User: The target is an HTH luxR-type domain-containing protein from Priestia: MDQTEKLLIGIENILSVASDLVQEMDRLKRVEEECQMLKEKLFLKQLTSSEQDVFALALDGYSITEMQDILFKEESTIKNQRRSILQKLNVSSMKEAIDFYKKTTQTSSRNFTNSHQEIFQKIVKTS

The starting binder is a nanobody: DVQLVESGGGLVQPGGSLRLSCAASESLLRLHIMAWYRQGPGEQRELVAVILPFGSTHYADSVKGRFTISRDNAKNMVYLLMSNLRPEDTAVYYCNRVNSDPWGQGTQVTVSS

A model of the two together, with the target as the first chain:
């Protein structure tokens, strides 16, 4: 077996390993997404469906006036649901509720996902 | 930037049905409040239906019971199923994230006998 043939076999082995790594990264991404969804469901279990809606809008920074328009609800209803959220989560403000949500549902996916995307981009670019 | 493309509009008789589609360029739809709006001739754009990240839906009174918003996060699609259509539903329909720019071209829905 000459050196050129040995080099080609080595390149084929590297490409095969790279392909396997991409497949495993895709699988891990799907698992991480499912884990994130489960953590969100566990957090939201404390809230009614209506309170979950108000919390979702608060998480995105919408004002009470905007929430009235989006949810088609009265201001007093929105304020009552915000108050109920704070009581159920045992926090003093919506900011604390949001911080608690982010801490409770935090995963390692941010660091892993960034690395996964970086490696994938390198492989796609070189192929 | 997310690109949103509306489709599925057309001419339909009163009482008919249409399904509008909204394609997004990435998976941002799962984390955002998505909505359908409409703008009739000479009118301001109005919110028609909204779907929240956790899956609940809300509707303007004028369409409640007749329209259904849904999403398919795997396909990055948002849908509006319109049933029992009326002439007053004639409008250009737009899909967007709530309070977001820019707007797409929209899709025309015309309900006429």
């Amino acid at each position: 077996m000459d050196q050129t043939e040995k080099l080609l076999i080595g390149i084929e082995n590297i490409l095969s390993v790279a392909s396997d790594l991409v497949q495993e990264m895709d699988r891990l991404k799907r698992v991480e997404e499912e884990c994130q969804m489960l953590k969100e469901k566990l957090f939201l279990k404390q809230l009614t469906s209506s309170e979950q809606d108000v919390f979702a809008l608060a998480l995105d920074g919408y004002s009470i006036t905007e929430m009235q328009d989006i949810l088609f609800k009265e201001e007093s209803t929105i304020k009552n649901q915000r108050r109920s959220i704070l009581q159920k989560l045992n926090v003093s403000s919506m900011k604390e509720a949001i911080d608690f949500y982010k801490k409770t549902t935090q995963t390692s996916s941010r660091n892993f996902t960034n690395s996964h995307q970086e490696i994938f981009q390198k492989i796609v670019k070189t192929s | 930037d997310v690109q949103l493309v509306e489709s599925g509009g057309g001419l339909v008789q009163p009482g008919g049905s249409l399904r509008l589609s909204c394609a997004a360029s990435e998976s941002l739809l799962r984390l955002h409040i998505m909505a359908w709006y409409r703008q009739g001739p000479g009118e301001q754009r109005e919110l028609v239906a909204v779907i929240l990240p956790f899956g609940s839906t809300h509707y303007a009174d004028s369409v409640k019971g007749r329209f259904t918003i849904s999403r398919d996060n795997a396909k990055n699609m948002v849908y509006l199923l319109m049933s029992n259509l009326r002439p007053e539903d004639t409008a250009v329909y737009y899909c967007n994230r709530v309070n977001s720019d820019p707007w797409g071209q929209g899709t025309q829905v015309t309900v006429s006998s």

Where do they meet?

Advisor: The site is mostly helical. With each chain numbered sequentially, not by an antibody scheme, the binder's Ser56 and His58 in CDR2 hydrogen-bond to target Asp53. Hydrophobic contacts cover the target's Ala56, Leu57, Ile70, Leu71 and Phe72, while CDR1 and CDR3 reach its Tyr62. All structures and binding changes here are computed predictions, unconfirmed by measurement.

User: What does V50L/P53Y/F54L/Y59F do?

Advisor: In CDR2, Val50 rests on target Ile70, Pro53 on Ala56, and Phe54 on Leu44, Gln52 and Ala56, while Tyr59 grazes Phe72. Predicted binding is greatly reduced, so the starting design remains the incumbent, the best so far. The mutant has no reliable placement, and no single mutation can be blamed.

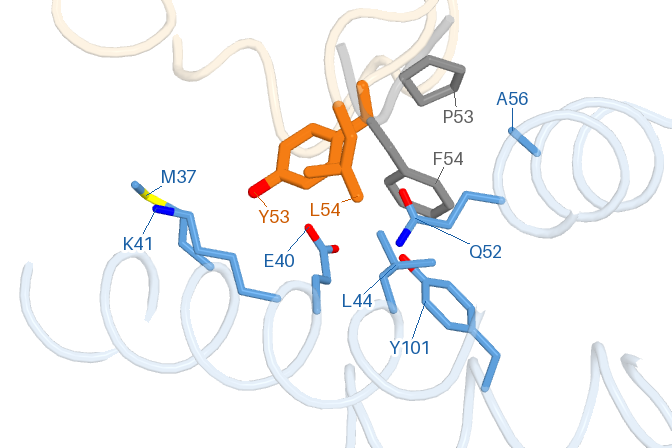
F54L and P53Y are shown near target Leu44, Gln52 and Ala56, with old side chains gray, new ones orange and target residues blue. Dashes in these pictures mark polar contacts in a single prediction; the description keeps to bonds found in a majority of the models.

User: And S56Y?

Advisor: Ser56 hydrogen-bonds to target Asp53. With tyrosine, predicted binding is sharply reduced, and no credible complex emerges. The ring probably cannot fit where serine's short side chain reaches the carboxylate.

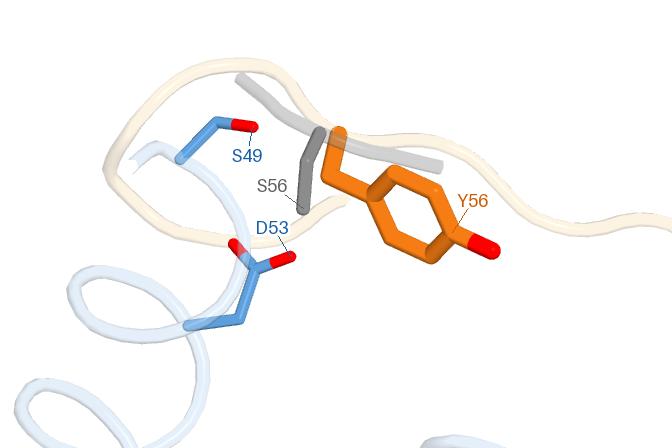
S56Y is shown with target Ser49 and Asp53.

User: What about L31W/I33P/F54M/Y59R?

Advisor: In CDR1, Leu31 skims target Asp60, and Ile33 lies against Leu57 and Tyr62. Binder Phe54 covers the target's Leu44 patch, and Tyr59 brushes Phe72. Predicted binding is essentially unchanged, and the incumbent stays.

Trp31 finds no lasting partner, Pro33 keeps only target Tyr62, Met54 keeps only Leu44, and Arg59 still brushes Phe72. Binder Leu52 gains target Leu57, while Arg30 loses its salt bridge to Glu40 and Pro53 leaves Ala56. Those contacts may be dispensable, or their loss offset.

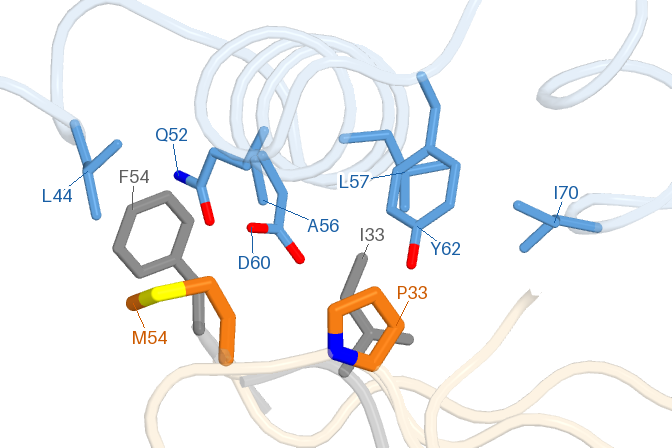
F54M and I33P appear with target Leu44, Leu57 and Tyr62.

User: How does P53K fare?

Advisor: Pro53 sits against target Ala56. Predicted binding is improved, and this mutant becomes the incumbent. Yet Lys53 holds no steady contact, and binder Arg30, Leu52 and Asn99 lose their contacts with target Glu40, Leu71 and Tyr62, respectively. The contacts do not explain the gain, though a positive charge may suit this acidic neighborhood.

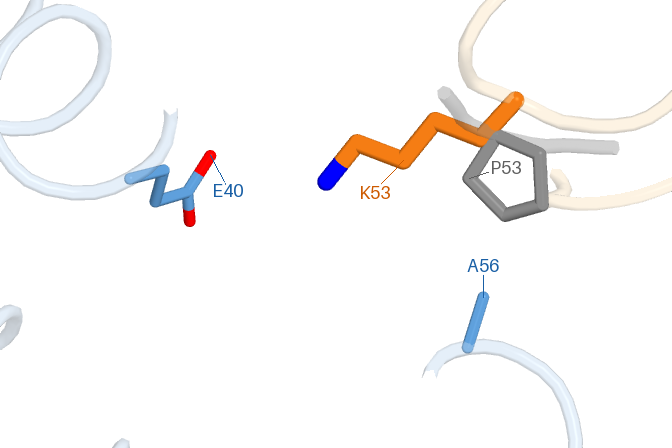
P53K is shown beside target Glu40 and Ala56.

User: What about K53F?

Advisor: Lys53 has no fixed partner on the target. Replacing it reduces predicted binding, so lysine stays. Phe53 restores packing on target Ala56, which suggests that this contact is worth less than lysine's charge or polarity.

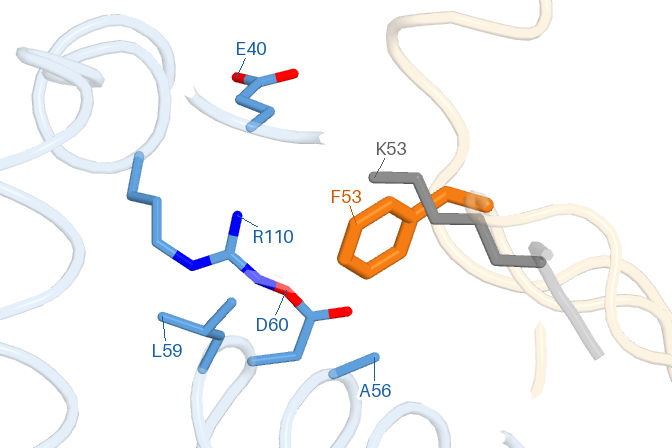
K53F appears near target Glu40, Ala56 and Asp60.

User: And V50L by itself?

Advisor: Val50 nestles against target Ile70. Predicted binding is reduced, and valine is kept. Leu50 only grazes Ile70, although binder Lys53 and Phe54 pick up target Leu59 and Glu40, respectively. The longer side chain apparently fits less snugly than compact valine.

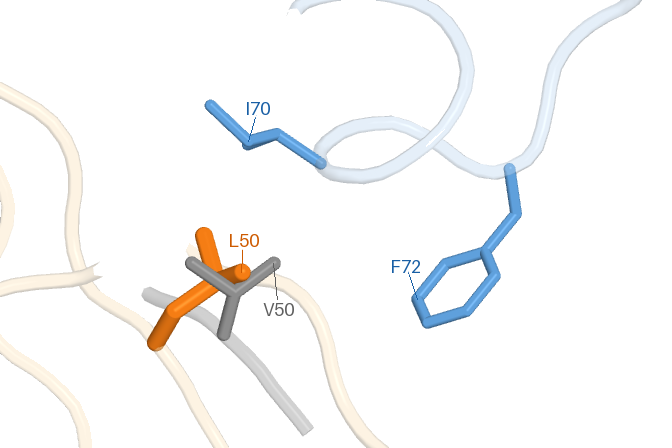
V50L is shown with target Ile70 and Phe72.

User: What happens with L52Y?

Advisor: Leu52, in CDR2, leans on target Asp53. The mutant's predicted binding is greatly reduced, and it is dropped. Without a trustworthy pose the cause is uncertain, but tyrosine's hydroxyl may be hard to accommodate among the nearby nonpolar side chains.

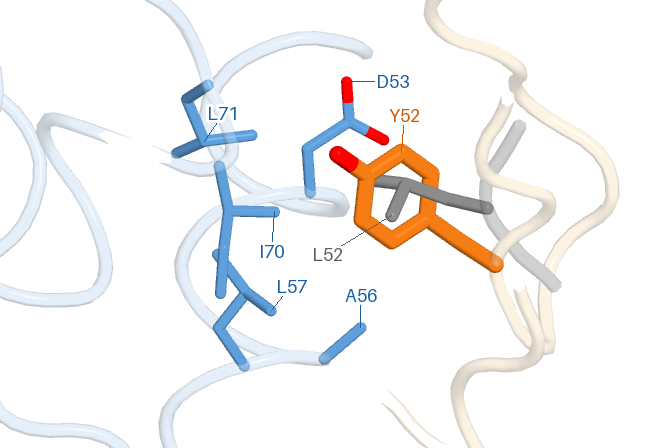
L52Y appears among target Asp53, Ala56, Leu57 and Leu71.

User: And L52Y/F54V/H58R/R97Q?

Advisor: Leu52 touches target Asp53, and Phe54 touches Leu44. His58 bonds to Asp53 while resting on Leu71 and Phe72, and CDR3's Arg97 has no regular partner. Predicted binding is severely reduced, leaving the incumbent in place. No dependable complex is modelled. L52Y alone has a similar effect, so the other mutations cannot be judged.

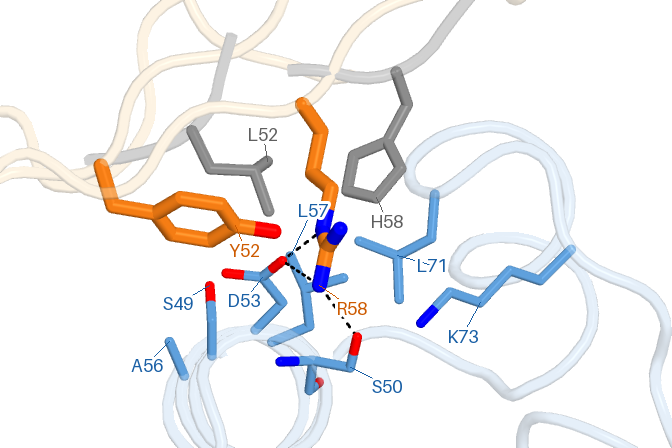
H58R and L52Y are shown with target Asp53, Leu57 and Leu71.

User: What does V50Q do?

Advisor: Val50 makes a nonpolar contact with target Ile70. Glutamine reduces predicted binding and is not kept. It hydrogen-bonds to Ile70's backbone, but binder His58 loses both its bond to target Asp53 and its packing on Leu71. The new bond seems a poor exchange.

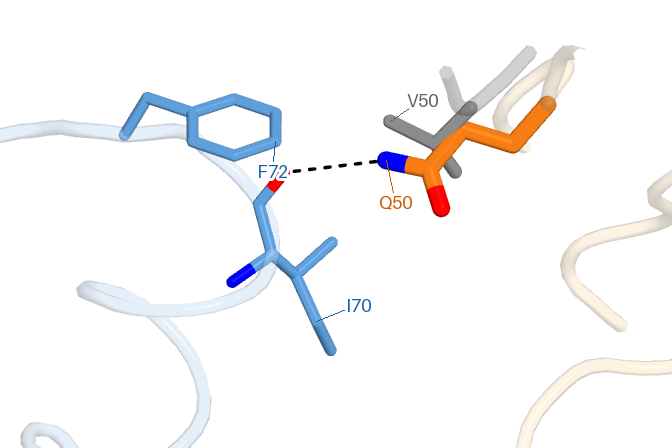
V50Q appears beside target Ile70 and Phe72.

User: How about H58W?

Advisor: His58 links target Asp53 with the hydrophobic Leu71 and Phe72. Predicted binding is greatly reduced, so histidine stays. The mutant cannot be placed confidently. Tryptophan is probably too large to preserve the hydrogen bond and the packing together.

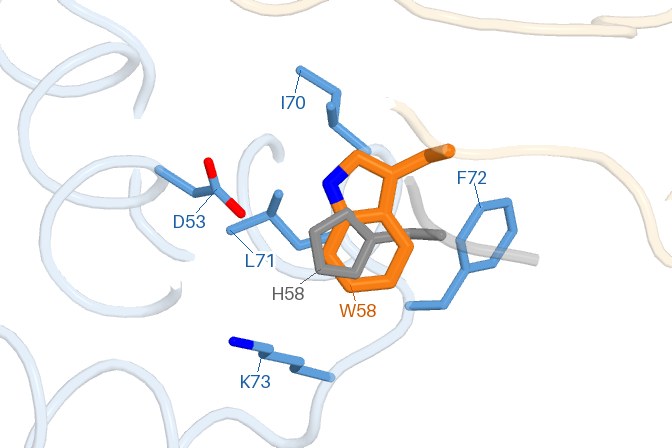
H58W is shown with target Asp53, Leu71 and Phe72.

User: What about I33L/K53T/Y59P/N99D?

Advisor: Ile33 contacts target Leu57, Lys53 has no steady partner, and Tyr59 and Asn99 lightly touch target Phe72 and Glu66, respectively. Together the mutations reduce predicted binding, and none is retained.

Leu33 reaches target Leu57 and Tyr62, Thr53 grazes Ala56, and Pro59 grazes Phe72. Asp99 puts a negative charge near target Glu66. That repulsion and the loss of lysine are plausible causes, though neither is isolated here.

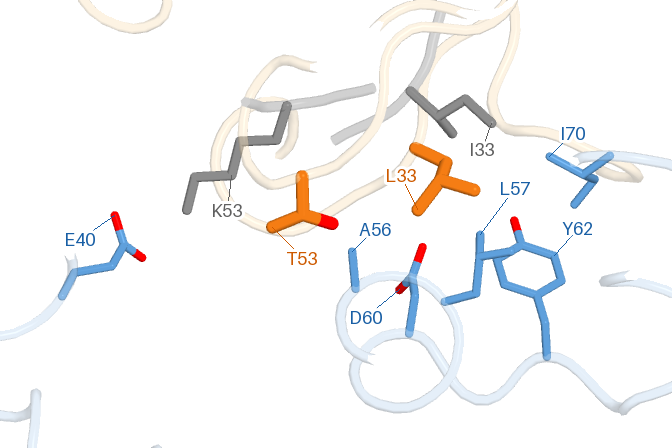
I33L and K53T appear with target Ala56, Leu57 and Tyr62.

User: And S56W?

Advisor: Ser56 offers its hydroxyl to target Asp53. Predicted binding is steeply reduced, with no convincing pose, and serine remains. As with tyrosine, a bulky ring likely crowds the site and removes the short hydrogen bond.

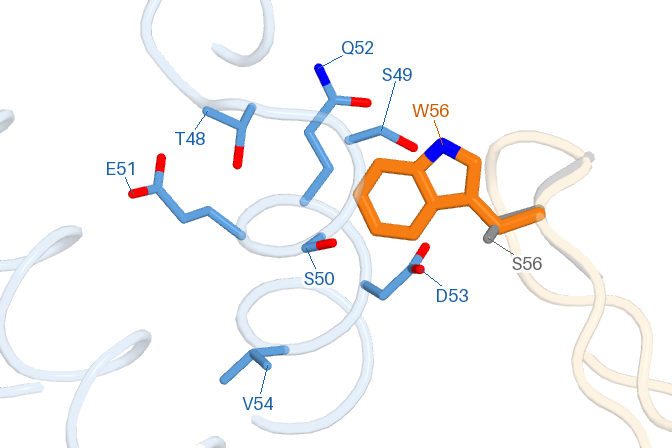
S56W is laid onto the earlier design's pose near target Ser49, Gln52 and Asp53.

User: What happens with V50R?

Advisor: Val50 lies against target Ile70. Arginine greatly reduces predicted binding and is discarded. There is no reliable complex to inspect, but a long, charged side chain presumably suits this hydrophobic spot even less than leucine or glutamine.

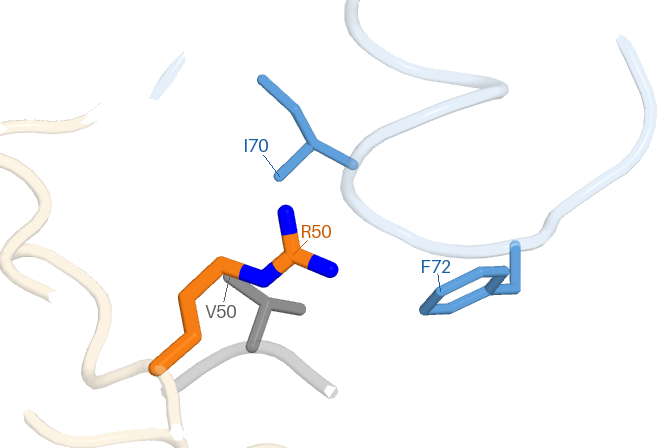
V50R is shown near target Ile70 and Phe72.

User: What about F54L by itself?

Advisor: Phe54 rests on target Leu44. Predicted binding is improved, so the incumbent now carries P53K/F54L. Leu54 makes no lasting contact, while binder Val50 gains target Phe72. The smaller side chain may let CDR2 settle better. The same mutation belongs to V50L/P53Y/F54L/Y59F, showing how a group's outcome can mislead about one member.

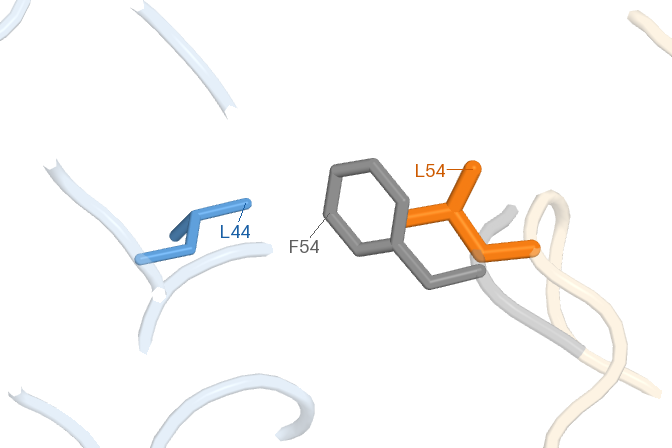
F54L appears beside target Leu44.

User: And S100A?

Advisor: Ser100, in CDR3, has no consistent contact with the target. Predicted binding is about unchanged, and serine is kept. Alanine finds no partner either, so this position probably contributes little.

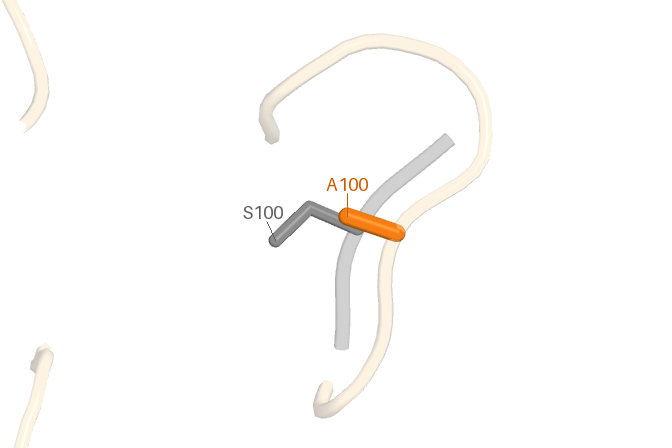
S100A is shown with no target residue close enough to draw.

User: How does R30K/H32D/L52F/N99R fare?

Advisor: In the incumbent, CDR1's Arg30 and His32 lack steady partners, Leu52 touches target Asp53, and Asn99 hydrogen-bonds to Glu66. Predicted binding is improved, and all these mutations join the incumbent.

The pose shifts. Phe52 spreads across target Asp53, Ala56, Leu57 and Leu71, and Arg99 lies on Tyr62. Binder Leu29 and Leu54 gain target Met37, while Lys53 trades a salt bridge with target Asp60, present in the previous incumbent, for one with Glu40. On the other hand, binder Ile33 loses Tyr62 and Val50 loses Phe72, and Lys30 and Asp32 approach like charges on target Lys29 and Asp60.

Phenylalanine may fill a nonpolar patch that disfavors tyrosine's hydroxyl, but no mutant isolates its contribution.

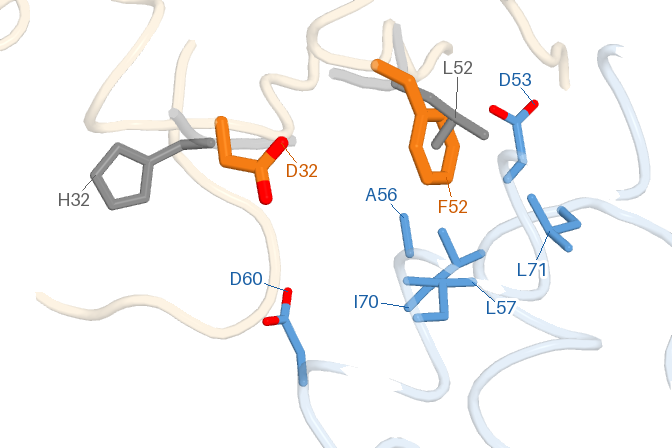
L52F and H32D appear near target Asp53, Leu57, Asp60 and Leu71, with the old binder laid onto the new pose.

User: What does Y59M do?

Advisor: Tyr59 just brushes target Phe72. Methionine leaves predicted binding effectively unchanged and is not adopted. It makes the same glancing contact, suggesting that the ring matters little.

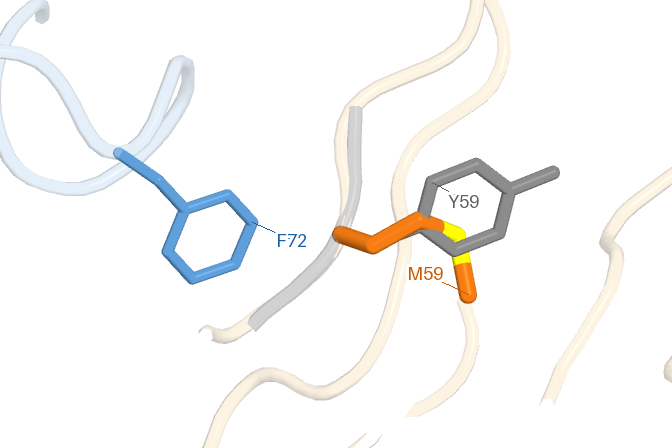
Y59M is shown beside target Phe72.

User: Which design is best overall?

Advisor: It is the one carrying R30K/H32D/L52F/P53K/F54L/N99R: DVQLVESGGGLVQPGGSLRLSCAASESLLKLDIMAWYRQGPGEQRELVAVIFKLGSTHYADSVKGRFTISRDNAKNMVYLLMSNLRPEDTAVYYCNRVRSDPWGQGTQVTVSS

Its predicted binding is greatly improved over the start, with moderate confidence in the modelled interface.

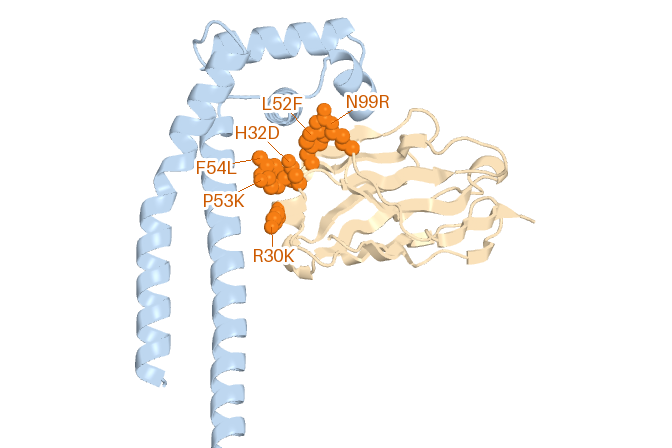
The whole final complex shows the target in pale blue and the binder in pale orange, with side chains that differ from the start as orange spheres.

User: What does this target want from a binder?

Advisor: The predictions favor a closely fitted CDR2: compact Val50 on target Ile70, small, polar Ser56 bonded to Asp53, and His58 bonding to that same aspartate while covering Leu71 and Phe72. They also favor lysine at binder position 53 and leucine at 54, which end up at target Glu40 and Met37. Phenylalanine at 52 packs broadly, though its support comes only from a combined mutant.

Around this core, binder Leu29, Ile33, Leu47, Ala60 and Val98 add nonpolar packing, and Arg99 covers target Tyr62. Binder positions 59 and 100 appear tolerant.

The predictions argue against longer or polar side chains at binder position 50, tyrosine at 52, bulky rings at 56 and tryptophan at 58. An added contact appears to offer little if it disturbs the hydrogen bonds to target Asp53.